# Reading a minibinder interface on ribosome biogenesis GTPase A

The starting design was a helical minibinder of 90 residues, set against ribosome biogenesis GTPase A.

Target sequence: MTNEIQWYPGHIAKAEKALAEQLKLVDVVLEVRDARIPLATHHPRVPEWVGSKTRVLILNRVDAIPPAVRQLWQQWFKSRGETVYFTNAKDGNGVGQVLQVAQRAGDEINQRRKNRGLLARPVRAAAIGFPNVGKSALINRLLKRRIVVSEARPGVTRQLRWVRISDRVELLDAPGVIPTKLEDQAAAIKLAICDDIGDAAYDSYQVAVIFIDLLQELMATAPELMPENPLSRYKIDSLGMTGEEFVYELSAKRDRGDLERTARQILIDFRKGILGTVPLELPPN

Starting binder: MSEEEEEIVEEIIEFLLEFRDFIDSFFDLLEEEDFDNEDVDELYQHFDNFDNHLYYYYKSQDLKFIRGAIRSYFKMRKLVVRIIRQLLRR

The predicted pose of the binder on its target:
Amino acid sequence: MTNEIQWYPGHIAKAEKALAEQLKLVDVVLEVRDARIPLATHHPRVPEWVGSKTRVLILNRVDAIPPAVRQLWQQWFKSRGETVYFTNAKDGNGVGQVLQVAQRAGDEINQRRKNRGLLARPVRAAAIGFPNVGKSALINRLLKRRIVVSEARPGVTRQLRWVRISDRVELLDAPGVIPTKLEDQAAAIKLAICDDIGDAAYDSYQVAVIFIDLLQELMATAPELMPENPLSRYKIDSLGMTGEEFVYELSAKRDRGDLERTARQILIDFRKGILGTVPLELPPN
Amino acid sequence: MSEEEEEIVEEIIEFLLEFRDFIDSFFDLLEEEDFDNEDVDELYQHFDNFDNHLYYYYKSQDLKFIRGAIRSYFKMRKLVVRIIRQLLRR
């Protein structure tokens, strides 16, 4: 019996091949991760895809983590030689700076082109990341800084396409990608908790149980970085409960013992921020 | 475009991208050898044309851009051979 998160490798492999081919023509990679789970939303093929290109590391959904946790991640990445940019794509916070960084990379590239006698051109950027990390919202915000050139309508975007963001930036609009093989099941569960795993099949009950276990562990080890009473809305004394006990008791109270329904609602509440700003990862030491 | 024609175009694209990878490696070699001259500058010009044609192909799906990339491929191939001869002589 296995409760592992699974997805269909054939569709993933084709999407990765198409992306890798067009990334060869890209100058700048915008790597988009979820600020709630920056390590779990690190696609393992990103170093290969980036190669020697300029990489702009973006932690989106910054509104979903406490400011103290944002600072911890910034320092952790800085200690490893990385500059990170925090965005809230829904309201546009930080998006202007991402555009400026891409444009500066373009200026550097165009200086090297000029030194070789080549004409300047718009920088070619690509946004990559797991599904639902907010990549589409980020792209939409970038487009709102320019008149949108409409080609495909919602539900018609079935392939990679290039979109003009500004006079100085072209963007490759790609669907979210997940790895063909996910060896780290702890990361996979976090992706599922955050709904950053696309159409992958998972057991909502198992995921919710682990979410509660993880939340209780974080509350115990780093309470100053967590919401004060994240489970209080359920009106259950959660102190000392395992995730299994909590989901069972809540299901009996609210959903006539329907564990699956209860689990789905817990995950929805987390994803909507109803439980507060809950980081699921803290920087390692 | 028919399914068969799409397969042919995909094979051509794959070939051109493999050649692109070769040229990237070749530029790395020239940098390691500290080798730079007018032929190297000309190679950069044709590589840029090649890249732009592939880029515009992906934007438009117009086969004229594949033909443009192929023309640049042939010019680059000649230059690579010439530059290699220069490297071997020094």

Binder helix 1 lay against the target helix bearing Glu21, Lys24 and Leu25. Binder helix 3 ran from the target's Arg113, Arg116 and Leu118, past its strand residues Arg124, Trp162 and Glu170, to its Gln22 and Leu25. Helix 2 added a salt bridge to target Arg116.

All structures and changes in binding described here were computed, and none was confirmed by measurement. Each mutant was built on, and compared with, the best design so far, called the incumbent.

## 1. L17V+D51R

For binding the target, L17V+D51R was predicted to be severely detrimental. Binder Leu17 had packed against target Glu21 and Lys24, while binder Asp51 grazed target Leu25 and Arg124. The mutant could not be placed reliably, so its contacts were unknown. Valine's shorter reach, or repulsion between the new arginine and target Arg124, may have been responsible.

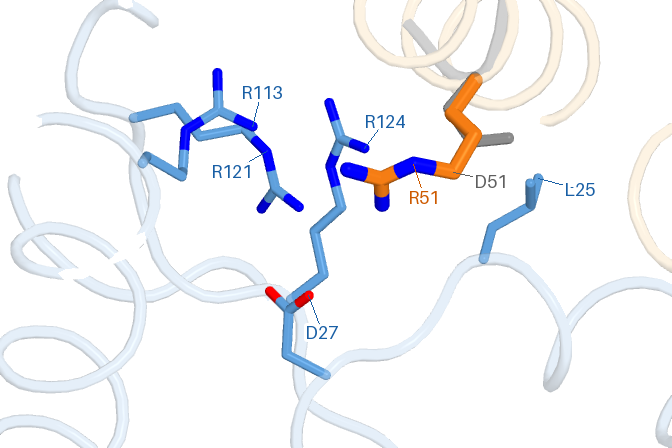
D51R overlaid on the earlier pose near target Leu25, Arg113 and Arg124, with the old side chain gray, the new one orange and target residues blue. The close-ups each come from a single predicted structure, whose polar contacts are dashed; the discussion ignores those that don't recur across predictions.

## 2. L17R+Y58M

L17R+Y58M left the binder's predicted hold looser than the incumbent's. Binder Arg17 still touched target Glu21 but lost leucine's packing on Lys24. Binder Met58 kept tyrosine's contacts with target Gln22 and Leu25 and also reached Trp162. That extra contact evidently could not make up for the lost packing or the lost ring.

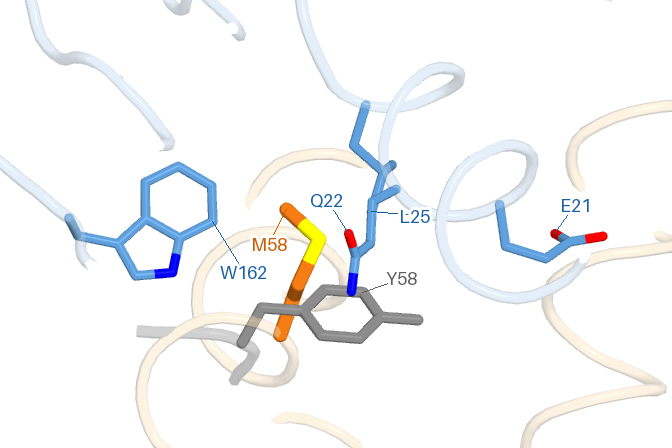
Y58M beside target Gln22, Leu25 and Trp162.

## 3. D41R+Y58F

Introduced into this binder, D41R+Y58F was a predicted improvement. Binder residue 41 traded a salt bridge with target Arg116 for a hydrogen bond to the backbone of target Asn115, and binder Asp36 and Gln45 lost their polar links to Arg116. Binder Phe58 packed on target Gln22 and Leu25 as tyrosine had, perhaps suiting the leucine better without a hydroxyl. Neither mutation could be credited alone, and both were carried into the new incumbent.

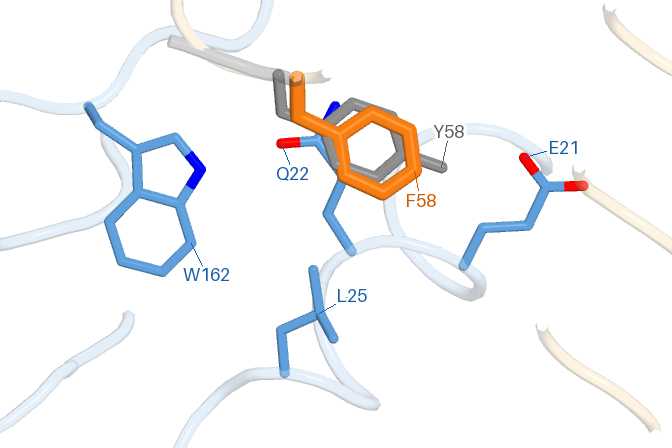
Y58F beside target Gln22 and Leu25.

## 4. R20V+D24K+N52F

According to the prediction, R20V+D24K+N52F made the binder no better or worse at holding the target. Binder Arg20 had packed on target Leu25 and hydrogen-bonded to the backbone of target Lys24, which valine only brushed. The binder's new Lys24 took over that bond, possibly compensating. Binder Phe52 lost asparagine's hydrogen bond to target Arg124, apparently at little cost.

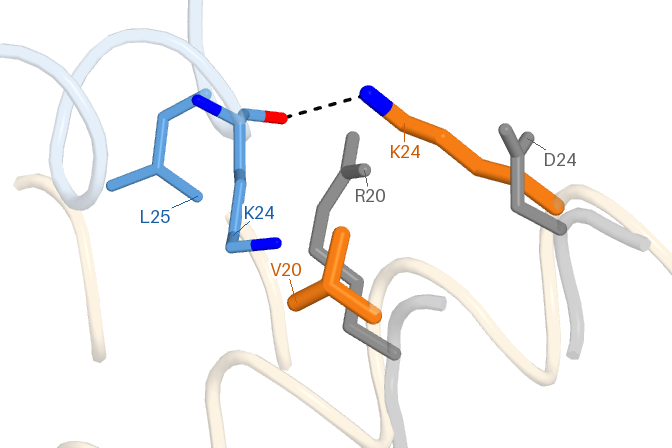
R20V and D24K near target Lys24 and Leu25.

## 5. R20D+Y44E

Against the incumbent, R20D+Y44E was predicted to leave a far poorer binder. Binder Asp20 lost arginine's backbone bond to target Lys24 and scarcely reached Leu25. Binder Glu44 kept tyrosine's packing on target Arg116 and added a salt bridge. However, the pose shifted, breaking the links from binder Arg41 to target Asn115 and from binder Asp51 to target Arg124. A favorable charge pair did not guarantee a better interface.

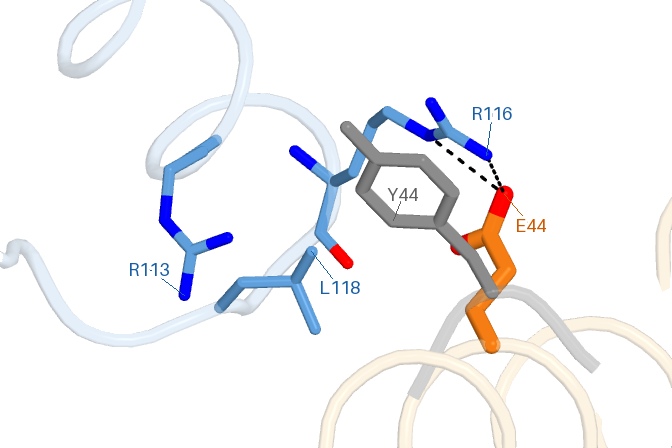
Y44E near target Arg113, Arg116 and Leu118.

## 6. D21L+F35Y

As far as binding went, D21L+F35Y was computed to be detrimental. Binder Leu21 still packed on target Lys24 but could not form aspartate's salt bridge. Binder Tyr35 leaned on target Arg116, where phenylalanine had made no lasting contact. With one interaction lost and another gained, the contacts left the cause unsettled.

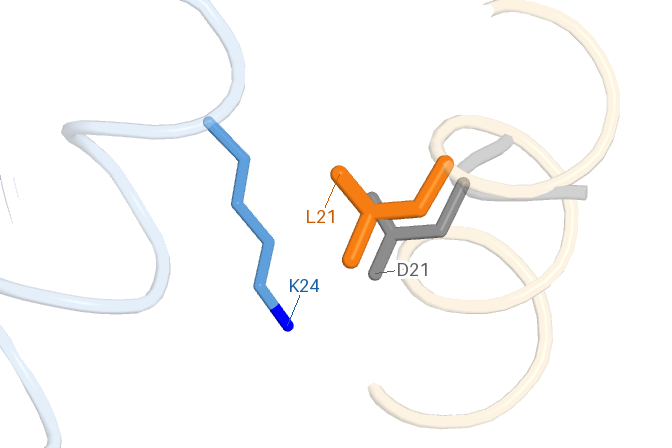
D21L beside target Lys24.

## 7. L17N+R20W+D21Y

L17N+R20W+D21Y loosened the modelled hold on the target. All three new side chains packed on target Lys24, and binder Asn17 also hydrogen-bonded to it. In exchange, binder position 17 lost target Glu21, position 20 its backbone bond, and position 21 its salt bridge. Binder residues 20 and 54 both left target Leu25, suggesting that crowding around the lysine came at the expense of hydrophobic contact.

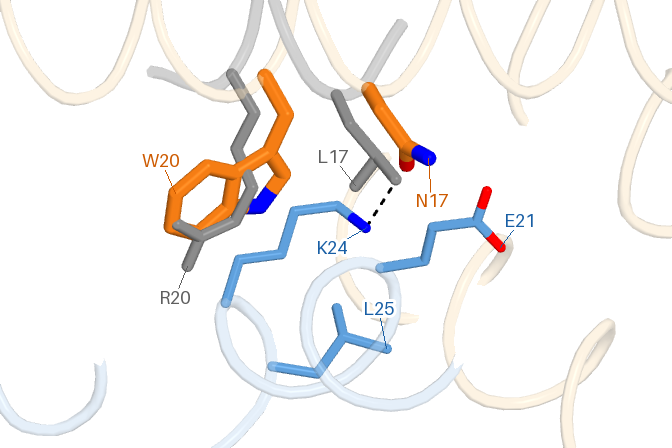
L17N and R20W near target Glu21, Lys24 and Leu25.

## 8. R20H+R41Q+Q86E

In this binder, R20H+R41Q+Q86E was a neutral change for predicted binding. Binder His20 kept the packing on target Leu25 without the backbone bond to Lys24, and binder Gln41 gave up the bond to target Asn115. Binder position 86 made no stable contact in either form. Neither arginine therefore seemed essential, and the incumbent stood.

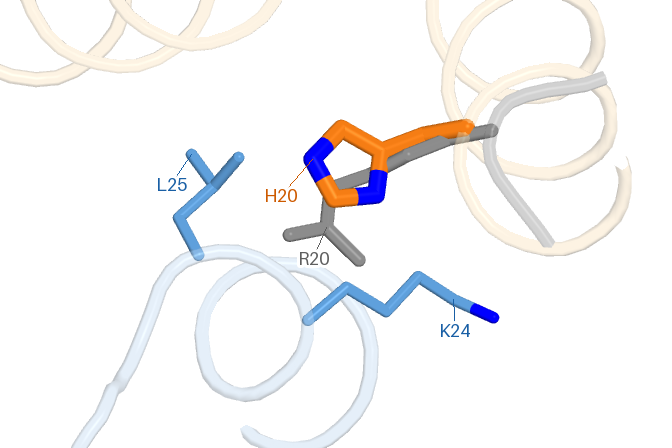
R20H near target Lys24 and Leu25.

## 9. D51E+N52Y+F58S

The prediction had D51E+N52Y+F58S making the binder worse at holding the target. Binder Glu51 lost aspartate's salt bridge to target Arg124 despite keeping its charge, and binder Tyr52 lost the hydrogen bond to that arginine. Binder Ser58 only skimmed the target's Gln22 and Leu25, which phenylalanine had covered. Since mutant 4 tolerated a ring at 52, positions 51 and 58 were the likelier causes.

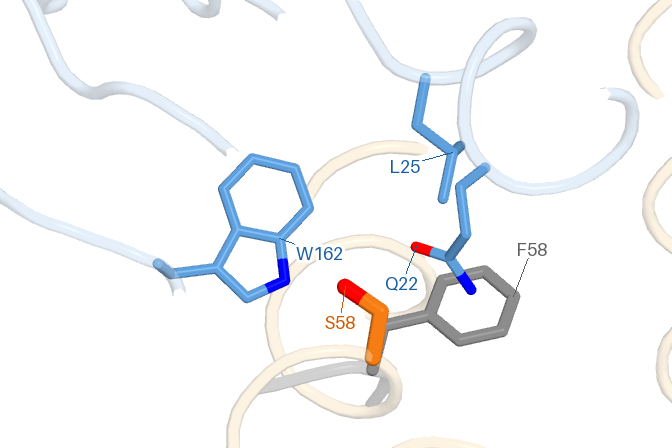
F58S near target Gln22, Leu25 and Trp162.

## 10. D21V+Y55L+Y56Q

Compared with the incumbent, D21V+Y55L+Y56Q was predicted to give a better binder. Binder Leu55 gave up tyrosine's hydrogen bond to target Glu170, stayed on Arg124 and Trp162, and reached Leu25. Binder Val21 packed on target Lys24 without a salt bridge, but binder Glu18 now supplied one and binder Arg20 added packing. Position 56 stayed out of steady contact. The gain may have come from this rearranged packing, and all three mutations were carried forward.

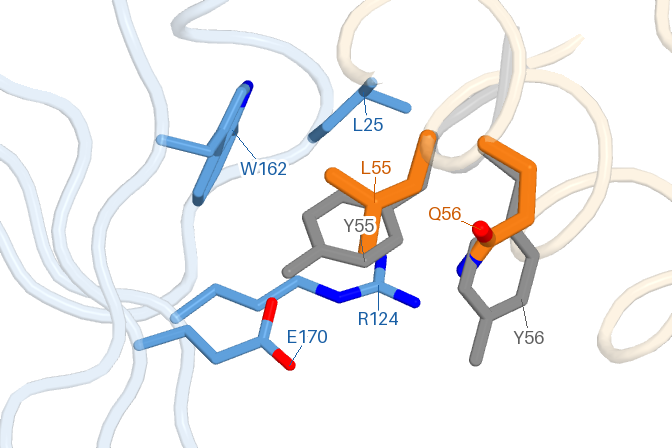
Y55L and Y56Q, with target Leu25, Arg124, Trp162 and Glu170.

## 11. I13V+F19E+L55Y

For target binding, I13V+F19E+L55Y was predicted to be neutral. Binder positions 13 and 19 made no steady target contact before or after. Binder Tyr55 regained target Glu170 and left Leu25, while binder Arg41 lost its backbone bonds to the target. This reversion suggested that either side chain suited position 55, and that leucine alone did not explain the previous gain.

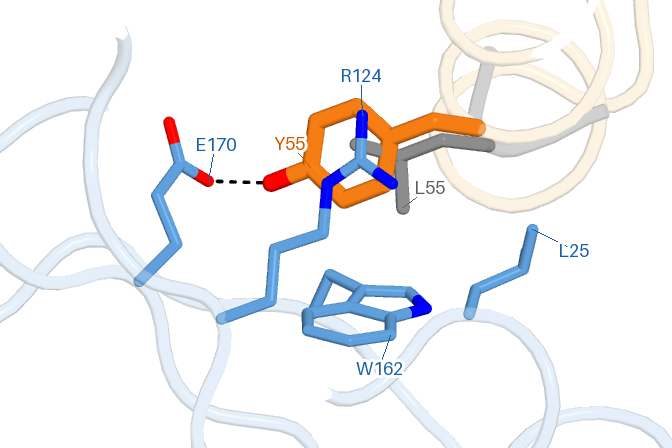
L55Y among target Leu25, Arg124, Trp162 and Glu170.

## 12. E14A+N52Q

E14A+N52Q left the computed hold about as it was. Alanine removed a like-charge pairing between binder Glu14 and target Glu21, and binder position 52 only grazed target Arg124 in either form. Any relief may have been offset as binder Arg20 approached the positive target Arg121 and binder Leu17 slipped off target Lys24.

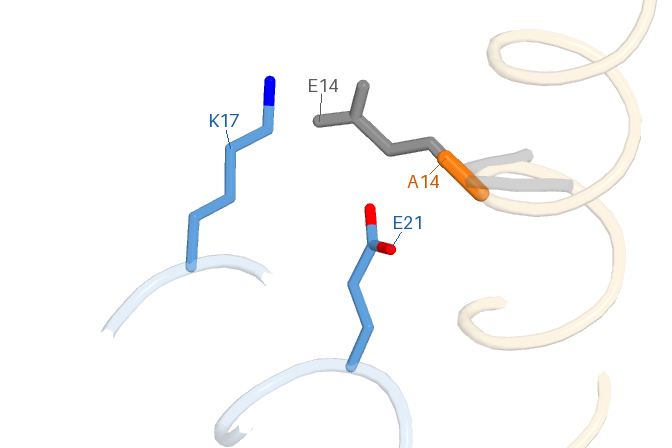
E14A near target Lys17 and Glu21.

## 13. E18Q+Y44R

Once introduced, E18Q+Y44R was a major setback for predicted binding. Binder Glu18 had formed a salt bridge with target Lys24, and binder Tyr44 had rested on target Arg116 and Leu118. No dependable pose emerged. Plausibly, neutralizing an acid and adding a base both worked against this positive surface, although mutant 5 hinted that the ring at 44 also mattered.

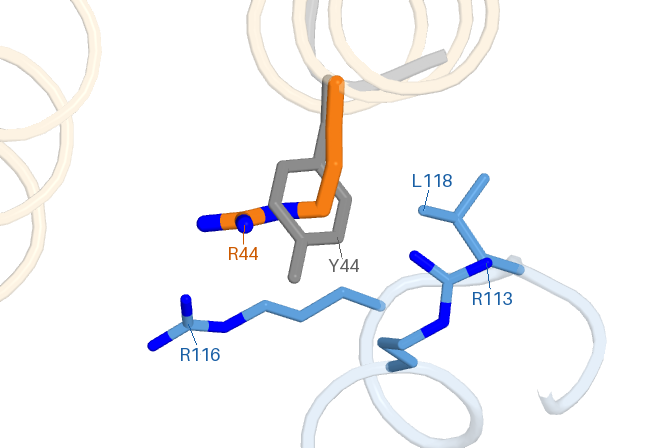
Y44R overlaid on the earlier pose near target Arg113, Arg116 and Leu118.

## 14. E14D+D48E

According to the prediction, E14D+D48E made the binder much worse at holding the target. Binder Asp14 stayed near target Glu21 and gained a salt bridge to Lys24, but binder Leu17 and Arg20 stopped packing on that lysine. Binder Glu48 kept the bridge to target Arg113 and lost contact with Leu118. Both charges were preserved, so side-chain length and the lost packing probably mattered.

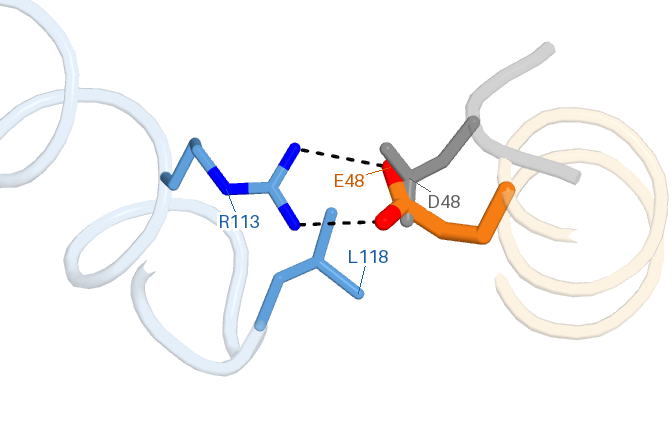
D48E beside target Arg113 and Leu118.

## 15. D51Y+N52D+K59M

Against the incumbent, D51Y+N52D+K59M was expected to leave a much poorer binder. Binder Tyr51 replaced the salt bridge to target Arg124 with a hydrogen bond and engaged target Leu25, which binder Arg20 vacated. Binder Asp52 made no lasting contact. Binder Met59 stayed on target Trp162 but lost lysine's bridge to Glu170. New contacts, including bridges from binder Glu31 to target Arg112 and Arg116, apparently could not replace those lost.

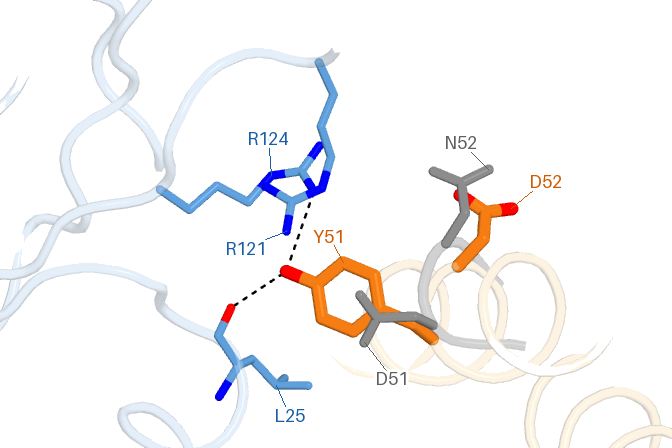
D51Y and N52D near target Leu25, Arg121 and Arg124.

## 16. L17A+F58R

As far as binding was concerned, L17A+F58R was modelled as strongly detrimental. Binder Leu17 had covered target Glu21 and Lys24, and binder Phe58 had covered target Gln22 and Leu25. The mutant had no trustworthy placement. Shrinking one hydrophobic side chain and charging the other probably undermined two supports on the same target helix.

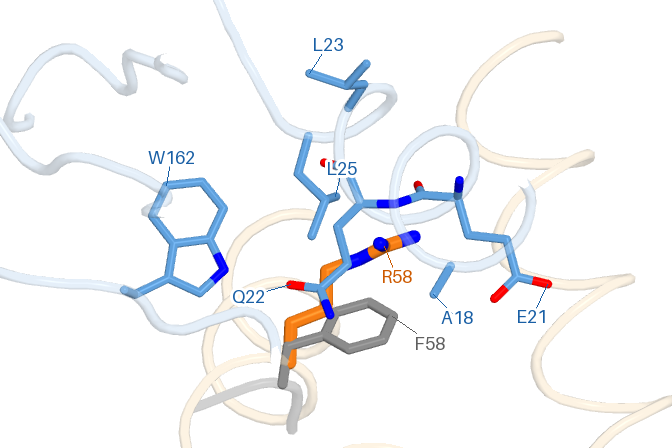
F58R overlaid on the earlier pose near target Gln22, Leu25 and Trp162.

## 17. L17R+L55D

L17R+L55D left the predicted hold far looser than the incumbent's. Binder Leu17 had lain on target Glu21 and Lys24, and binder Leu55 on target Leu25, Arg124 and Trp162. Again no reliable pose was found. Arg17 had still allowed a pose in mutant 2, so an aspartate against the target's leucine and tryptophan may have compounded the damage.

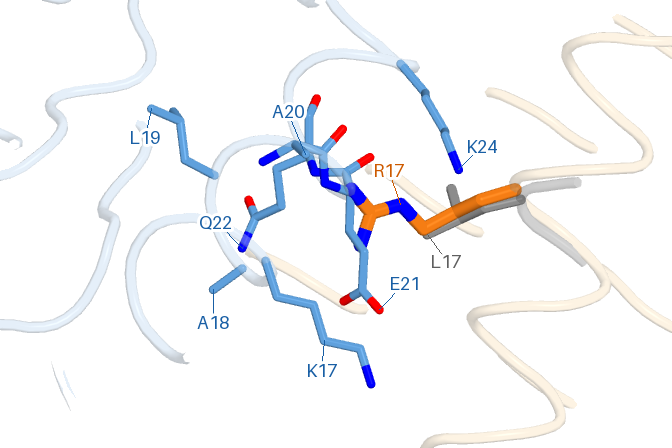
L17R overlaid on the earlier pose near target Lys17, Glu21 and Lys24.

## What the target asked of a binder

The best design was mutant 10, which carried D21V+D41R+Y55L+Y56Q+Y58F. It had a confidently modelled interface and was predicted to bind better than the starting design.

Final binder: MSEEEEEIVEEIIEFLLEFRVFIDSFFDLLEEEDFDNEDVRELYQHFDNFDNHLLQYFKSQDLKFIRGAIRSYFKMRKLVVRIIRQLLRR

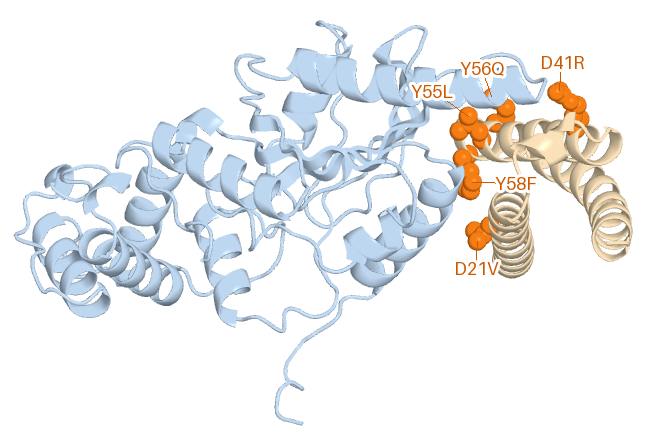
The final complex, with the target pale blue, the binder pale orange and side chains that differ from the start as orange spheres.

Because mutations always came in groups, the preferences at single positions remained inferences. The predictions favored hydrophobic cover around target Leu25 and Trp162, supplied by binder Leu54, phenylalanine at 58, and leucine or tyrosine at 55. They also favored binder Leu17 against target Glu21 and Lys24, and binder Tyr44 against target Arg116 and Leu118. Every mutant that replaced Leu17 or Tyr44 fared worse.

Around this packing, the predictions favored well-placed charges: binder Asp48 for target Arg113, Asp51 for target Arg124, and Lys59 for target Glu170. Target Lys24 was served by packing from binder Val21 and a salt bridge from binder Glu18. Binder positions 20, 41 and 52 tolerated some substitutions.

The changes to avoid were small or charged side chains at binder positions 17 and 58, a charge at 44, an acid at 55, lengthening the aspartates at 48 and 51, and adding salt bridges at the cost of packing.